Student: The target is a SigE family RNA polymerase sigma factor from Acidimicrobiales.

Target sequence: MATRPGAPPPPRPAPDFDAFYRDQWGPLVGLCRSIVGGSGTAEEVAQEALFRAHGRWSRVQMLDRPDLWVRRVATNLAISTWRRRRAEARANERHERRRPRPEAEAPEPDAALWDAVRALPRRQRAAVCLHYVDGLTTAEIGAVLGCGPSTVQTHLARARVALRDADLDRTARPDPHAAEEVHP

Starting minibinder: MSDFRKQIEKYLERLKGYDGAAAEKLRAYFRDILADRDREISDEEFDRVQSAFFSVVFRHALRER

Here is the predicted structure of the unmutated complex.
């Protein structure tokens, strides 16, 4: 994102990091939760991304879109964390033989929708959330995900197909992940 | 303190494009929060707000696109 020196004066002094933190916390946690699953892990990832923005605040605040910068960091951290937790879950499942009780305790709104979203490949999952929850354009999402807008459009189109198919197939299908450990 | 009120204002603006009982209920809830200027919004309440907003928006997008 290129920014010209001498940009129009802000409506107030450039916001300090505390204001940025407050503005970004909610959206970042939501983004990270959609990628990683699990609220505690999502908050850790969002906090780490903001911590990195804080450590670079003199530069980040000068960007045209500091919000996109921090979303890119958060997405990368969430993808890495998601892969590690999937690997740990497979190893734990092999050791335990019975792994079902990840306490999906609190009622979530629309649990079937969230299950389908979490079954998406992680870039499609991130693109869906950035587009529909945050309202970002495909160009902005591309900046976050490190790909072109046409790739973002493909991610969104594939995500919508997969979610519609899962919604139509909501009738009581077993979860085969417990029996399927052939692929990483 | 987090500025959850600004985010709820943005969500309410986004909800203008959605029809249906769920969207109407959510708009009314957000308006009630915003009308009470002394209301504190906890992290837990904001998580529920965000999840509800996401569910409404996402289901609508699946039906429209």
């Amino acid at each position: 994102m290129a920014t010209r020196p001498g940009a129009p004066p802000p409506p107030r002094p450039a916001p300090d990091f505390d204001a940025f933190y407050r503005d970004q916390w909610g959206p970042l946690v939501g983004l990270c939760r959609s990628i990683v699953g699990g609220s505690g892990t999502a908050e850790e990832v969002a906090q780490e991304a903001l911590f990195r923005a804080h450590g670079r605040w003199s530069r980040v605040q000068m960007l045209d879109r500091p919000d996109l910068w921090v979303r890119r960091v958060a997405t990368n951290l969430a993808i890495s964390t998601w892969r590690r937790r999937r690997a740990e879950a497979r190893a734990n499942e092999r050791h335990e033989r019975r792994r079902p009780r990840p306490e999906a305790e609190a009622p979530e709104p629309d649990a079937a929708l969230w299950d389908a979203v979490r079954a998406l490949p992680r870039r499609q999952r991130a693109a869906v959330c950035l587009h529909y929850v945050d309202g970002l354009t495909t160009a902005e999402i591309g900046a976050v995900l490190g790909c072109g807008p046409s790739t973002v459009q493909t991610h969104l189109a594939r995500a919508r197909v997969a979610l519609r198919d899962a919604d139509l197939d909501r009738t009581a299908r077993p979860d085969p992940h417990a029996a399927e450990e052939v692929h990483p | 303190m987090s500025d959850f009120r600004k985010q709820i204002e943005k969500y309410l603006e986004r909800l203008k494009g959605y029809d249906g009982a769920a969207a109407e209920k959510l708009r009314a809830y957000f308006r009630d929060i915003l009308a009470d200027r002394d209301r504190e919004i906890s992290d837990e309440e904001f998580d529920r707000v965000q999840s509800a907003f996401f569910s409404v928006v996402f289901r609508h997008a699946l039906r429209e696109r």

Tutor: All structures and binding effects here come from computation, not measurement.

Student: The first mutation is Arg65 to Trp, at the binder's tail, where the arginine only grazes target Arg164. True or false: the variant and its parent sequence are predicted to bind about equally?

Tutor: True, so the parent sequence stays. The tryptophan lies against target Tyr132 and Arg160, but extra contact from a loose chain end seems to add little.

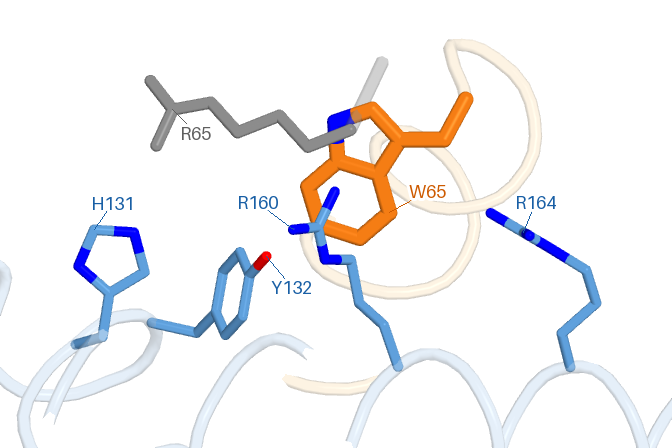
Arg65 to Trp, with the old side chain gray, the new one orange, and target His131, Tyr132, Arg160 and Arg164 blue. Each close-up shows one of several predicted models, with close polar atoms joined by dashes; the description keeps to bonds found in a majority of the models.

Student: Binder Asp3, in the opening loop, touches target Arg22 and sits near the like-charged Asp23. Is the Asp3 to Tyr variant a weaker or stronger partner?

Tutor: Neither, by prediction, and it isn't kept. The binder shifts, Tyr3 meets target Trp25, and binder Ser51 and Ser55 gain hydrogen bonds to target Trp114 and Asp110. One arrangement may simply replace an equally good one.

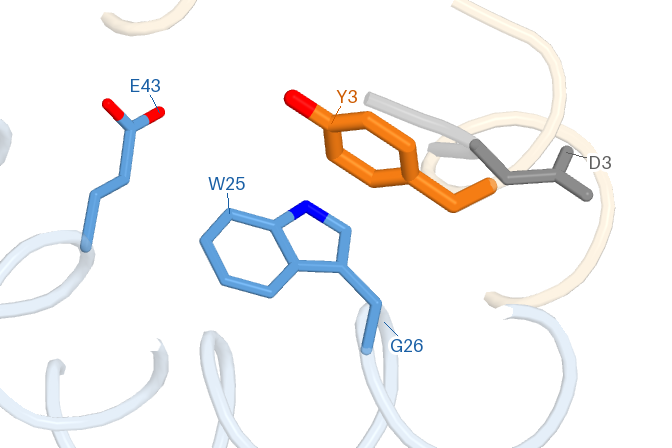
Asp3 to Tyr near target Trp25, Gly26 and Glu43, with the old binder overlaid on the new pose.

Student: I'm considering ordering Arg14 to Gln with Arg59 to Glu. Binder Arg14, in helix 1, hydrogen-bonds to the backbone of target Tyr132 and Val133, and Arg59, in helix 3, forms a salt bridge with target Asp110. Better or worse?

Tutor: Worse; predicted binding drops, so the parent sequence stands. The variant can't be placed reliably on the target. Glutamine may fall short of that backbone, and glutamate may repel Asp110, but this pair doesn't separate the effects.

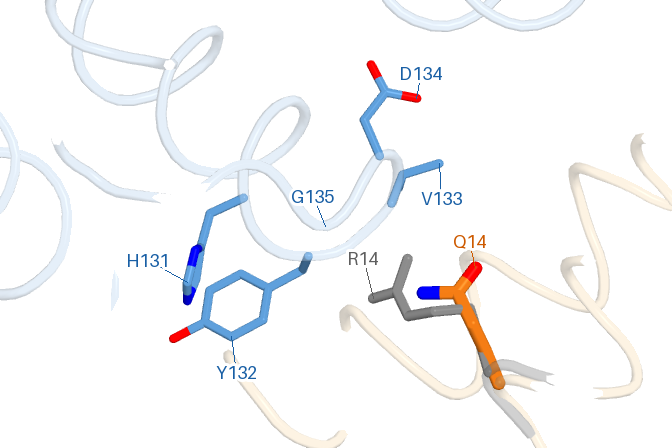
Arg14 to Gln, overlaid on the parent's pose beside target His131 through Gly135.

Student: Should I prioritize Ala61 to Leu? That alanine, late in the binder's helix 3, rests against target Tyr132.

Tutor: No, set it aside; computed binding falls. There is no dependable pose to read contacts from, so it is only a guess that leucine is too bulky here.

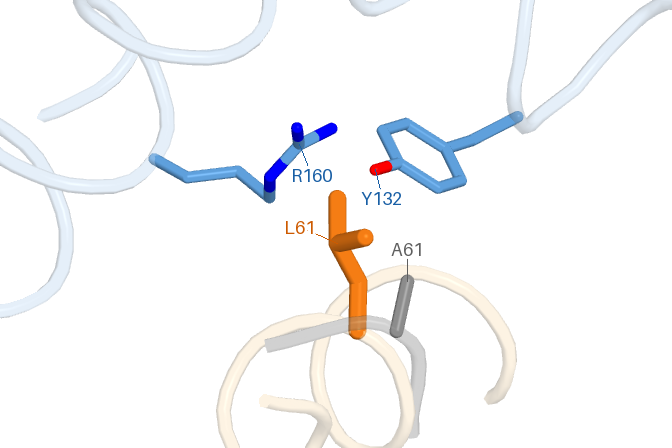
Ala61 to Leu, overlaid on the parent's pose near target Tyr132 and Arg160.

Student: Next is Met1 to Leu with Gln7 to Lys. The binder's first residue brushes target Arg22, and its Gln7, in helix 1, lies on target Pro27. I claim predicted binding stays level. True or false?

Tutor: False; the variant is predicted to bind worse, and neither mutation is kept. Its placement is uncertain, so contacts can't explain the loss or assign the blame.

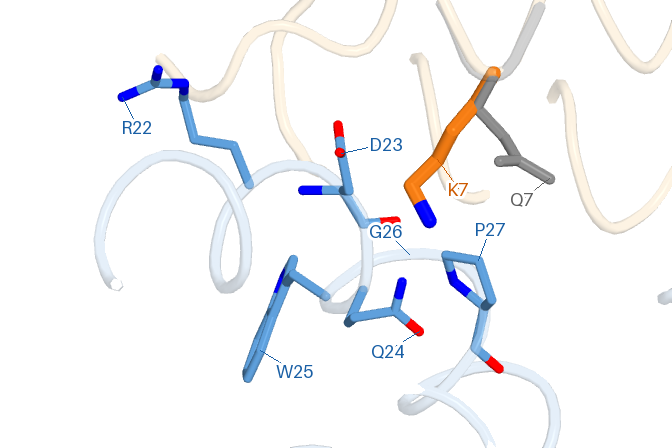
Gln7 to Lys, overlaid on the parent's pose beside target Arg22 through Pro27.

Student: Binder Ser55, in helix 3, lightly touches target Pro109, Asp110, Leu113 and Trp114. Does Ser55 to Pro make a weaker or stronger partner?

Tutor: Stronger, the prediction says, and this becomes the parent sequence. The pose shifts and the proline settles against target Asp110 and Leu113, while binder Leu62 leaves target Leu163. Proline usually disrupts a helix, but here the fit of its nonpolar ring may outweigh that cost.

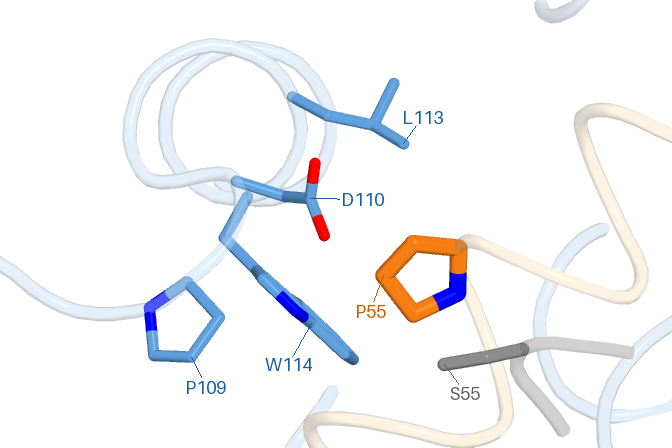
Ser55 to Pro with target Pro109, Asp110, Leu113 and Trp114.

Student: What about ordering Asp43 to Ser? This binder aspartate, early in helix 3, sits near the target's Glu43, which happens to share its number. Is binding better or worse?

Tutor: Far better, as modelled, and the mutation joins the parent sequence. Serine hydrogen-bonds to target Glu43, and binder Gln50 gains a hydrogen bond to target Arg33. The likely reason is that repulsion between two acids gives way to a favorable polar contact.

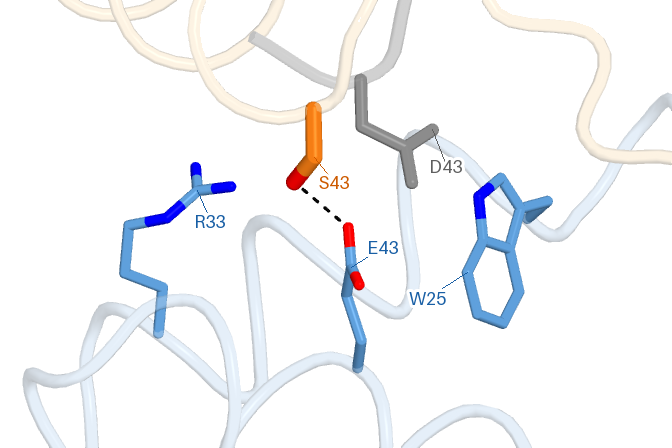
Binder Asp43 to Ser with target Trp25, Arg33 and Glu43.

Student: Binder Val57, in helix 3, leans on target Tyr132. Does Val57 to Ala deserve priority?

Tutor: No; expected binding falls, so valine stays. Alanine hardly reaches the tyrosine, and binder Asp3 loses contact with target Arg22. Valine's branched side chain probably helps cover the aromatic ring.

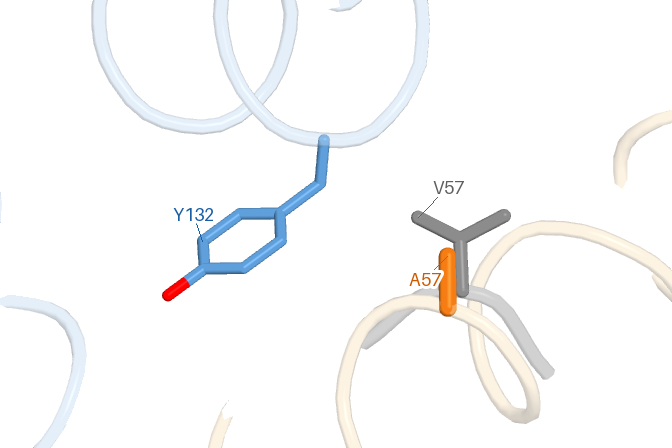
Val57 to Ala beside target Tyr132.

Student: Its neighbor Phe58 nestles among target Leu113, Tyr132, Arg160 and Leu163. True or false: Phe58 to Met leaves predicted binding about the same?

Tutor: False; it is computed to bind far worse and is dropped. Methionine still reaches Leu113, Tyr132 and Leu163, but not Arg160. Other contacts rearrange, with binder Phe54 losing target Leu113 and binder Gln50 losing its bond to target Arg33. A flexible chain seems a poor substitute for a broad, rigid ring in this pocket.

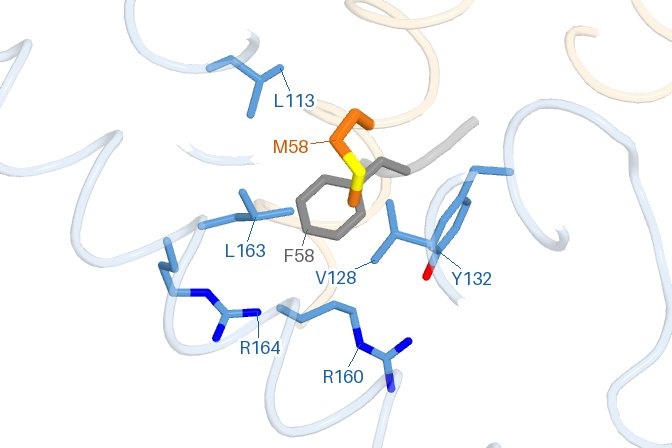
Phe58 to Met among target Leu113, Val128, Tyr132, Arg160, Leu163 and Arg164.

Student: Now Ser43 to Asn with Ala61 to Ser, at opposite ends of the binder's helix 3. Ser43 hydrogen-bonds to target Glu43, and Ala61 touches target Tyr132. Weaker or stronger?

Tutor: Stronger, it appears from the prediction, and both enter the parent sequence. Asn43 lies against target Glu43 and hydrogen-bonds to it and to Trp25. Ser61 bonds to target Arg160 through both side chain and backbone. Either set of new bonds could account for the gain.

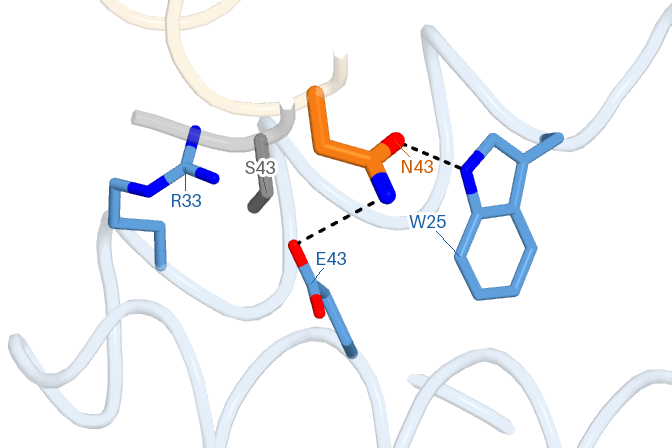
Binder Ser43 to Asn with target Trp25, Arg33 and Glu43.

Student: I might order Leu62 to Gln. The leucine, near the end of the binder's helix 3, lies along target Arg160 and Arg164. Better or worse than the parent sequence?

Tutor: Neither; modelled binding is about the same, and leucine stays. Glutamine only skims those arginines and target Tyr132, which suggests that close packing here contributes little.

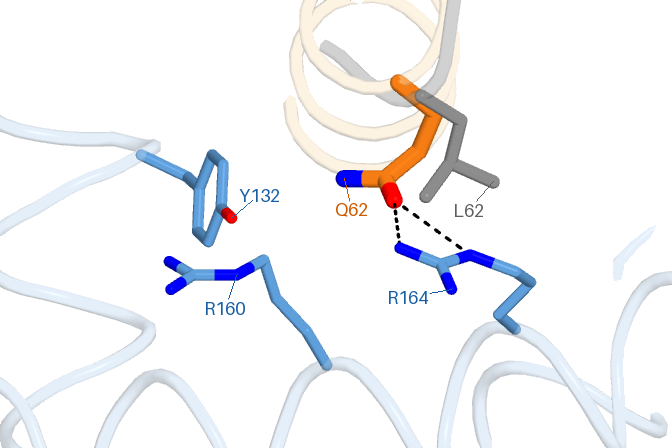
Leu62 to Gln near target Tyr132, Arg160 and Arg164.

Student: Should I prioritize Asp3 to Ser with Asp47 to Gly? Binder Asp3 touches target Arg22 and bonds to the backbone of Asp23, despite their like charges. Binder Asp47, in helix 3, forms a salt bridge with target Arg33.

Tutor: No, pass over it; predicted binding falls. Ser3 bonds to the backbone of target Arg22, while Gly47 scarcely meets Arg33. Losing the salt bridge and putting glycine in a helix are plausible causes, though neither mutation is seen alone.

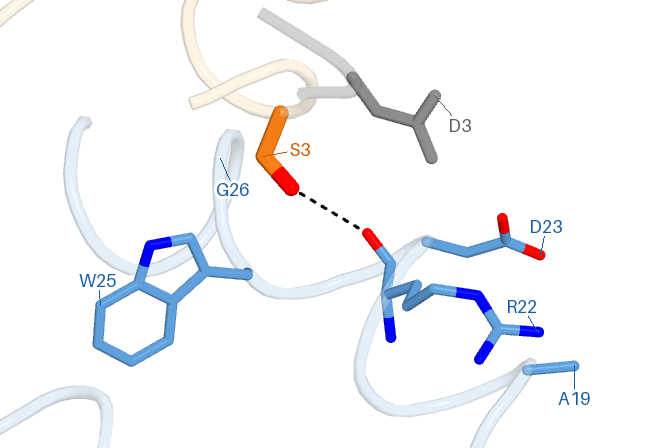
Asp3 to Ser near target Ala19, Arg22, Asp23, Trp25 and Gly26.

Student: Suppose Asp47 to Gly comes with Asn43 to Ser. In the parent, Asp47 pairs with target Arg33, and Asn43 bonds to target Trp25 and Glu43. Is it true that the two designs bind about equally in prediction?

Tutor: No, the variant is predicted to be far worse, and it is discarded. Ser43 still bonds to target Glu43 and adds a backbone bond to Arg33, but the Trp25 bond and the salt bridge vanish. Binder Asp3, Phe4 and Tyr11 lose contacts too. Serine served well earlier alongside Asp47, so weakening both neighboring anchors may be what costs so much.

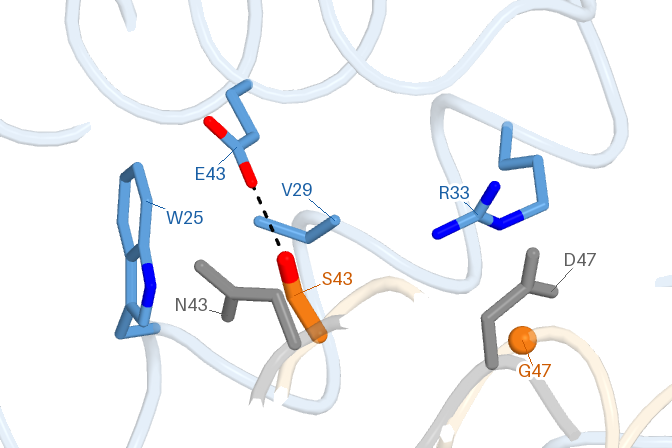
Asn43 to Ser and Asp47 to Gly with target Trp25, Val29, Arg33 and Glu43.

Student: Binder Phe4, in helix 1, covers target Trp25 and Gly26. Is the Phe4 to Asn variant a weaker or stronger partner?

Tutor: Weaker, as computed, so phenylalanine remains. Asparagine makes only faint contact with either, and binder Lys6 loses its salt bridge to target Asp23. This patch probably prefers a large nonpolar face to a small amide.

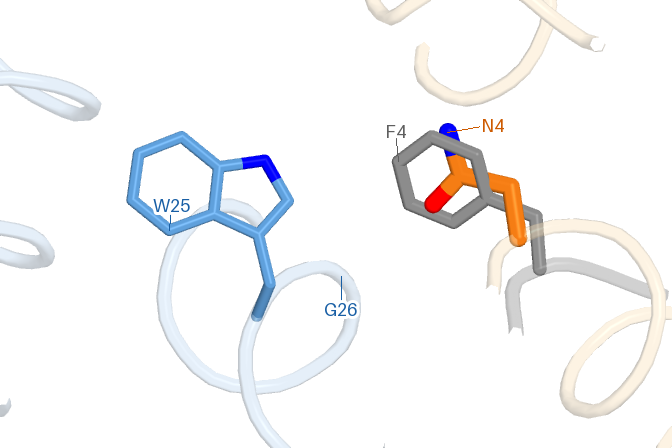
Phe4 to Asn beside target Trp25 and Gly26.

Student: Also in helix 1, binder Tyr11 presses on target Val133. If I order Tyr11 to His, should I expect better or worse?

Tutor: Worse; modelled binding drops, and tyrosine stays. Histidine only just reaches the valine, although binder Arg65 gains contact with target Arg160. The smaller, more polar ring presumably shields Val133 less well.

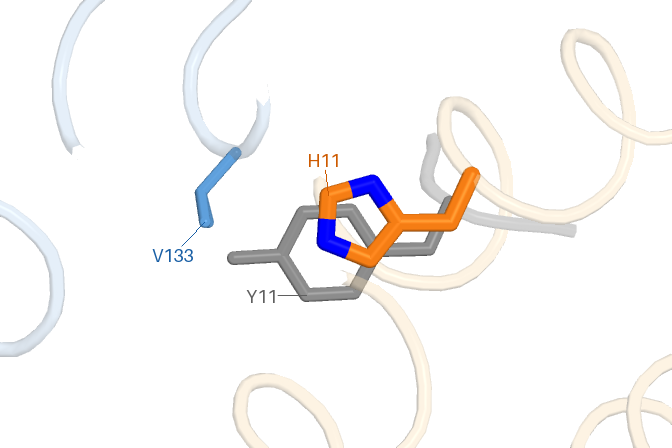
Tyr11 to His beside target Val133.

Student: Is Asp3 to Ser with Phe58 to Val worth prioritizing? Binder Asp3 contacts target Arg22 and Asp23, and Phe58 now sits against target Leu113, Tyr132, Arg160, Leu163 and Arg164.

Tutor: No; predicted binding falls steeply, and the parent sequence holds. Ser3 bonds to the backbone of target Arg22 and Gly26, but Val58 retains only Leu113 and Tyr132. An underfilled pocket is the likelier cause, given the methionine result, though Ser3 may contribute.

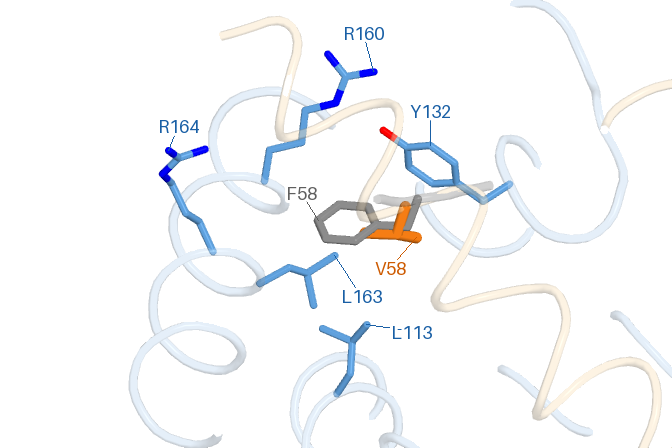
Phe58 to Val among target Leu113, Tyr132, Arg160, Leu163 and Arg164.

Student: Take Arg14 to Leu by itself, replacing the binder arginine that bonds to the backbone of target Tyr132 and Val133. True or false: predicted binding is about equal?

Tutor: False; it is predicted to be far worse, so arginine is retained. Leucine finds no lasting contact, the pose shifts, and binder Phe4 and Tyr11 lose target Trp25 and Val133, respectively. Arginine's long reach and hydrogen-bond donors seem to hold helix 1 in place, which also fits the earlier variant containing Gln14.

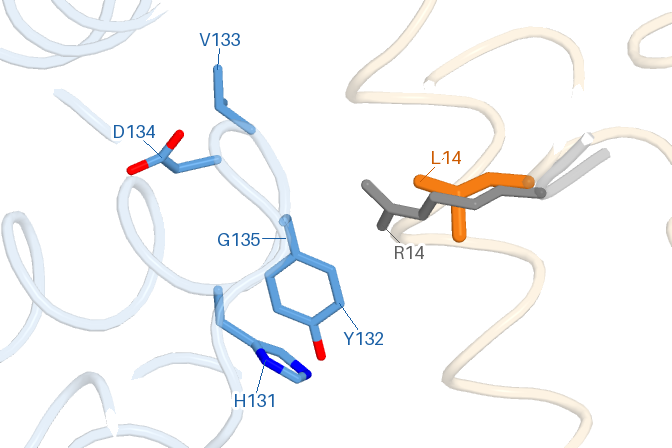
Arg14 to Leu beside target His131 through Gly135.

Student: Binder Pro55 now rests on target Asp110, Leu113 and Trp114. Does Pro55 to Ala give a weaker or stronger partner?

Tutor: Weaker, according to the prediction, so proline stays. Alanine merely brushes Leu113, and binder Asn43 loses its bond to target Trp25. Both alanine and serine trail proline, which suggests that the ring's packing, or the local shape it imposes, matters more than helix preference.

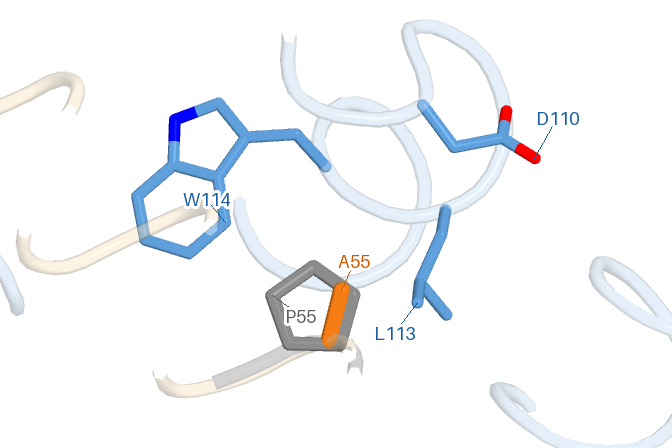
Pro55 to Ala with target Asp110, Leu113 and Trp114.

Student: Which design is best overall?

Tutor: The one carrying Asp43 to Asn, Ser55 to Pro and Ala61 to Ser. It is predicted to bind far better than the starting design, with a confidently modelled interface.

Its sequence is: MSDFRKQIEKYLERLKGYDGAAAEKLRAYFRDILADRDREISNEEFDRVQSAFFPVVFRHSLRER

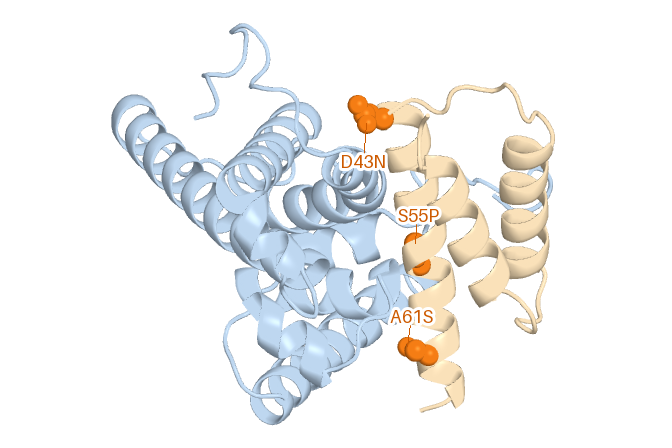
The final complex, with the target pale blue, the binder pale orange, and the changed side chains Asn43, Pro55 and Ser61 as orange spheres.

Student: So what does this target want from a binder?

Tutor: The predictions favor a nonpolar face on helix 3 against the target surface around Leu113, Trp114 and Tyr132. That means an aromatic ring at binder position 58, proline at 55 and valine at 57. Binder Phe54 also packs extensively there, though no variant tests it. On helix 1, they favor Arg14 to reach the target backbone, with aromatic Phe4 and Tyr11 covering target Trp25 and Val133.

Around that core, they favor a neutral hydrogen-bonding side chain at binder position 43. With less certainty, because the evidence comes mostly from paired mutations, they favor Asp47 opposite target Arg33, Arg59 opposite target Asp110, and a small residue such as serine at 61. Binder positions 3, 62 and 65 each tolerate a substitution without apparent gain.

The predictions argue against an acid facing target Glu43, leucine's bulk at 61 and probably glycine at 47, and against shrinking the side chains at 4, 11, 55 or 57. Above all, they favor keeping Arg14 and Phe58.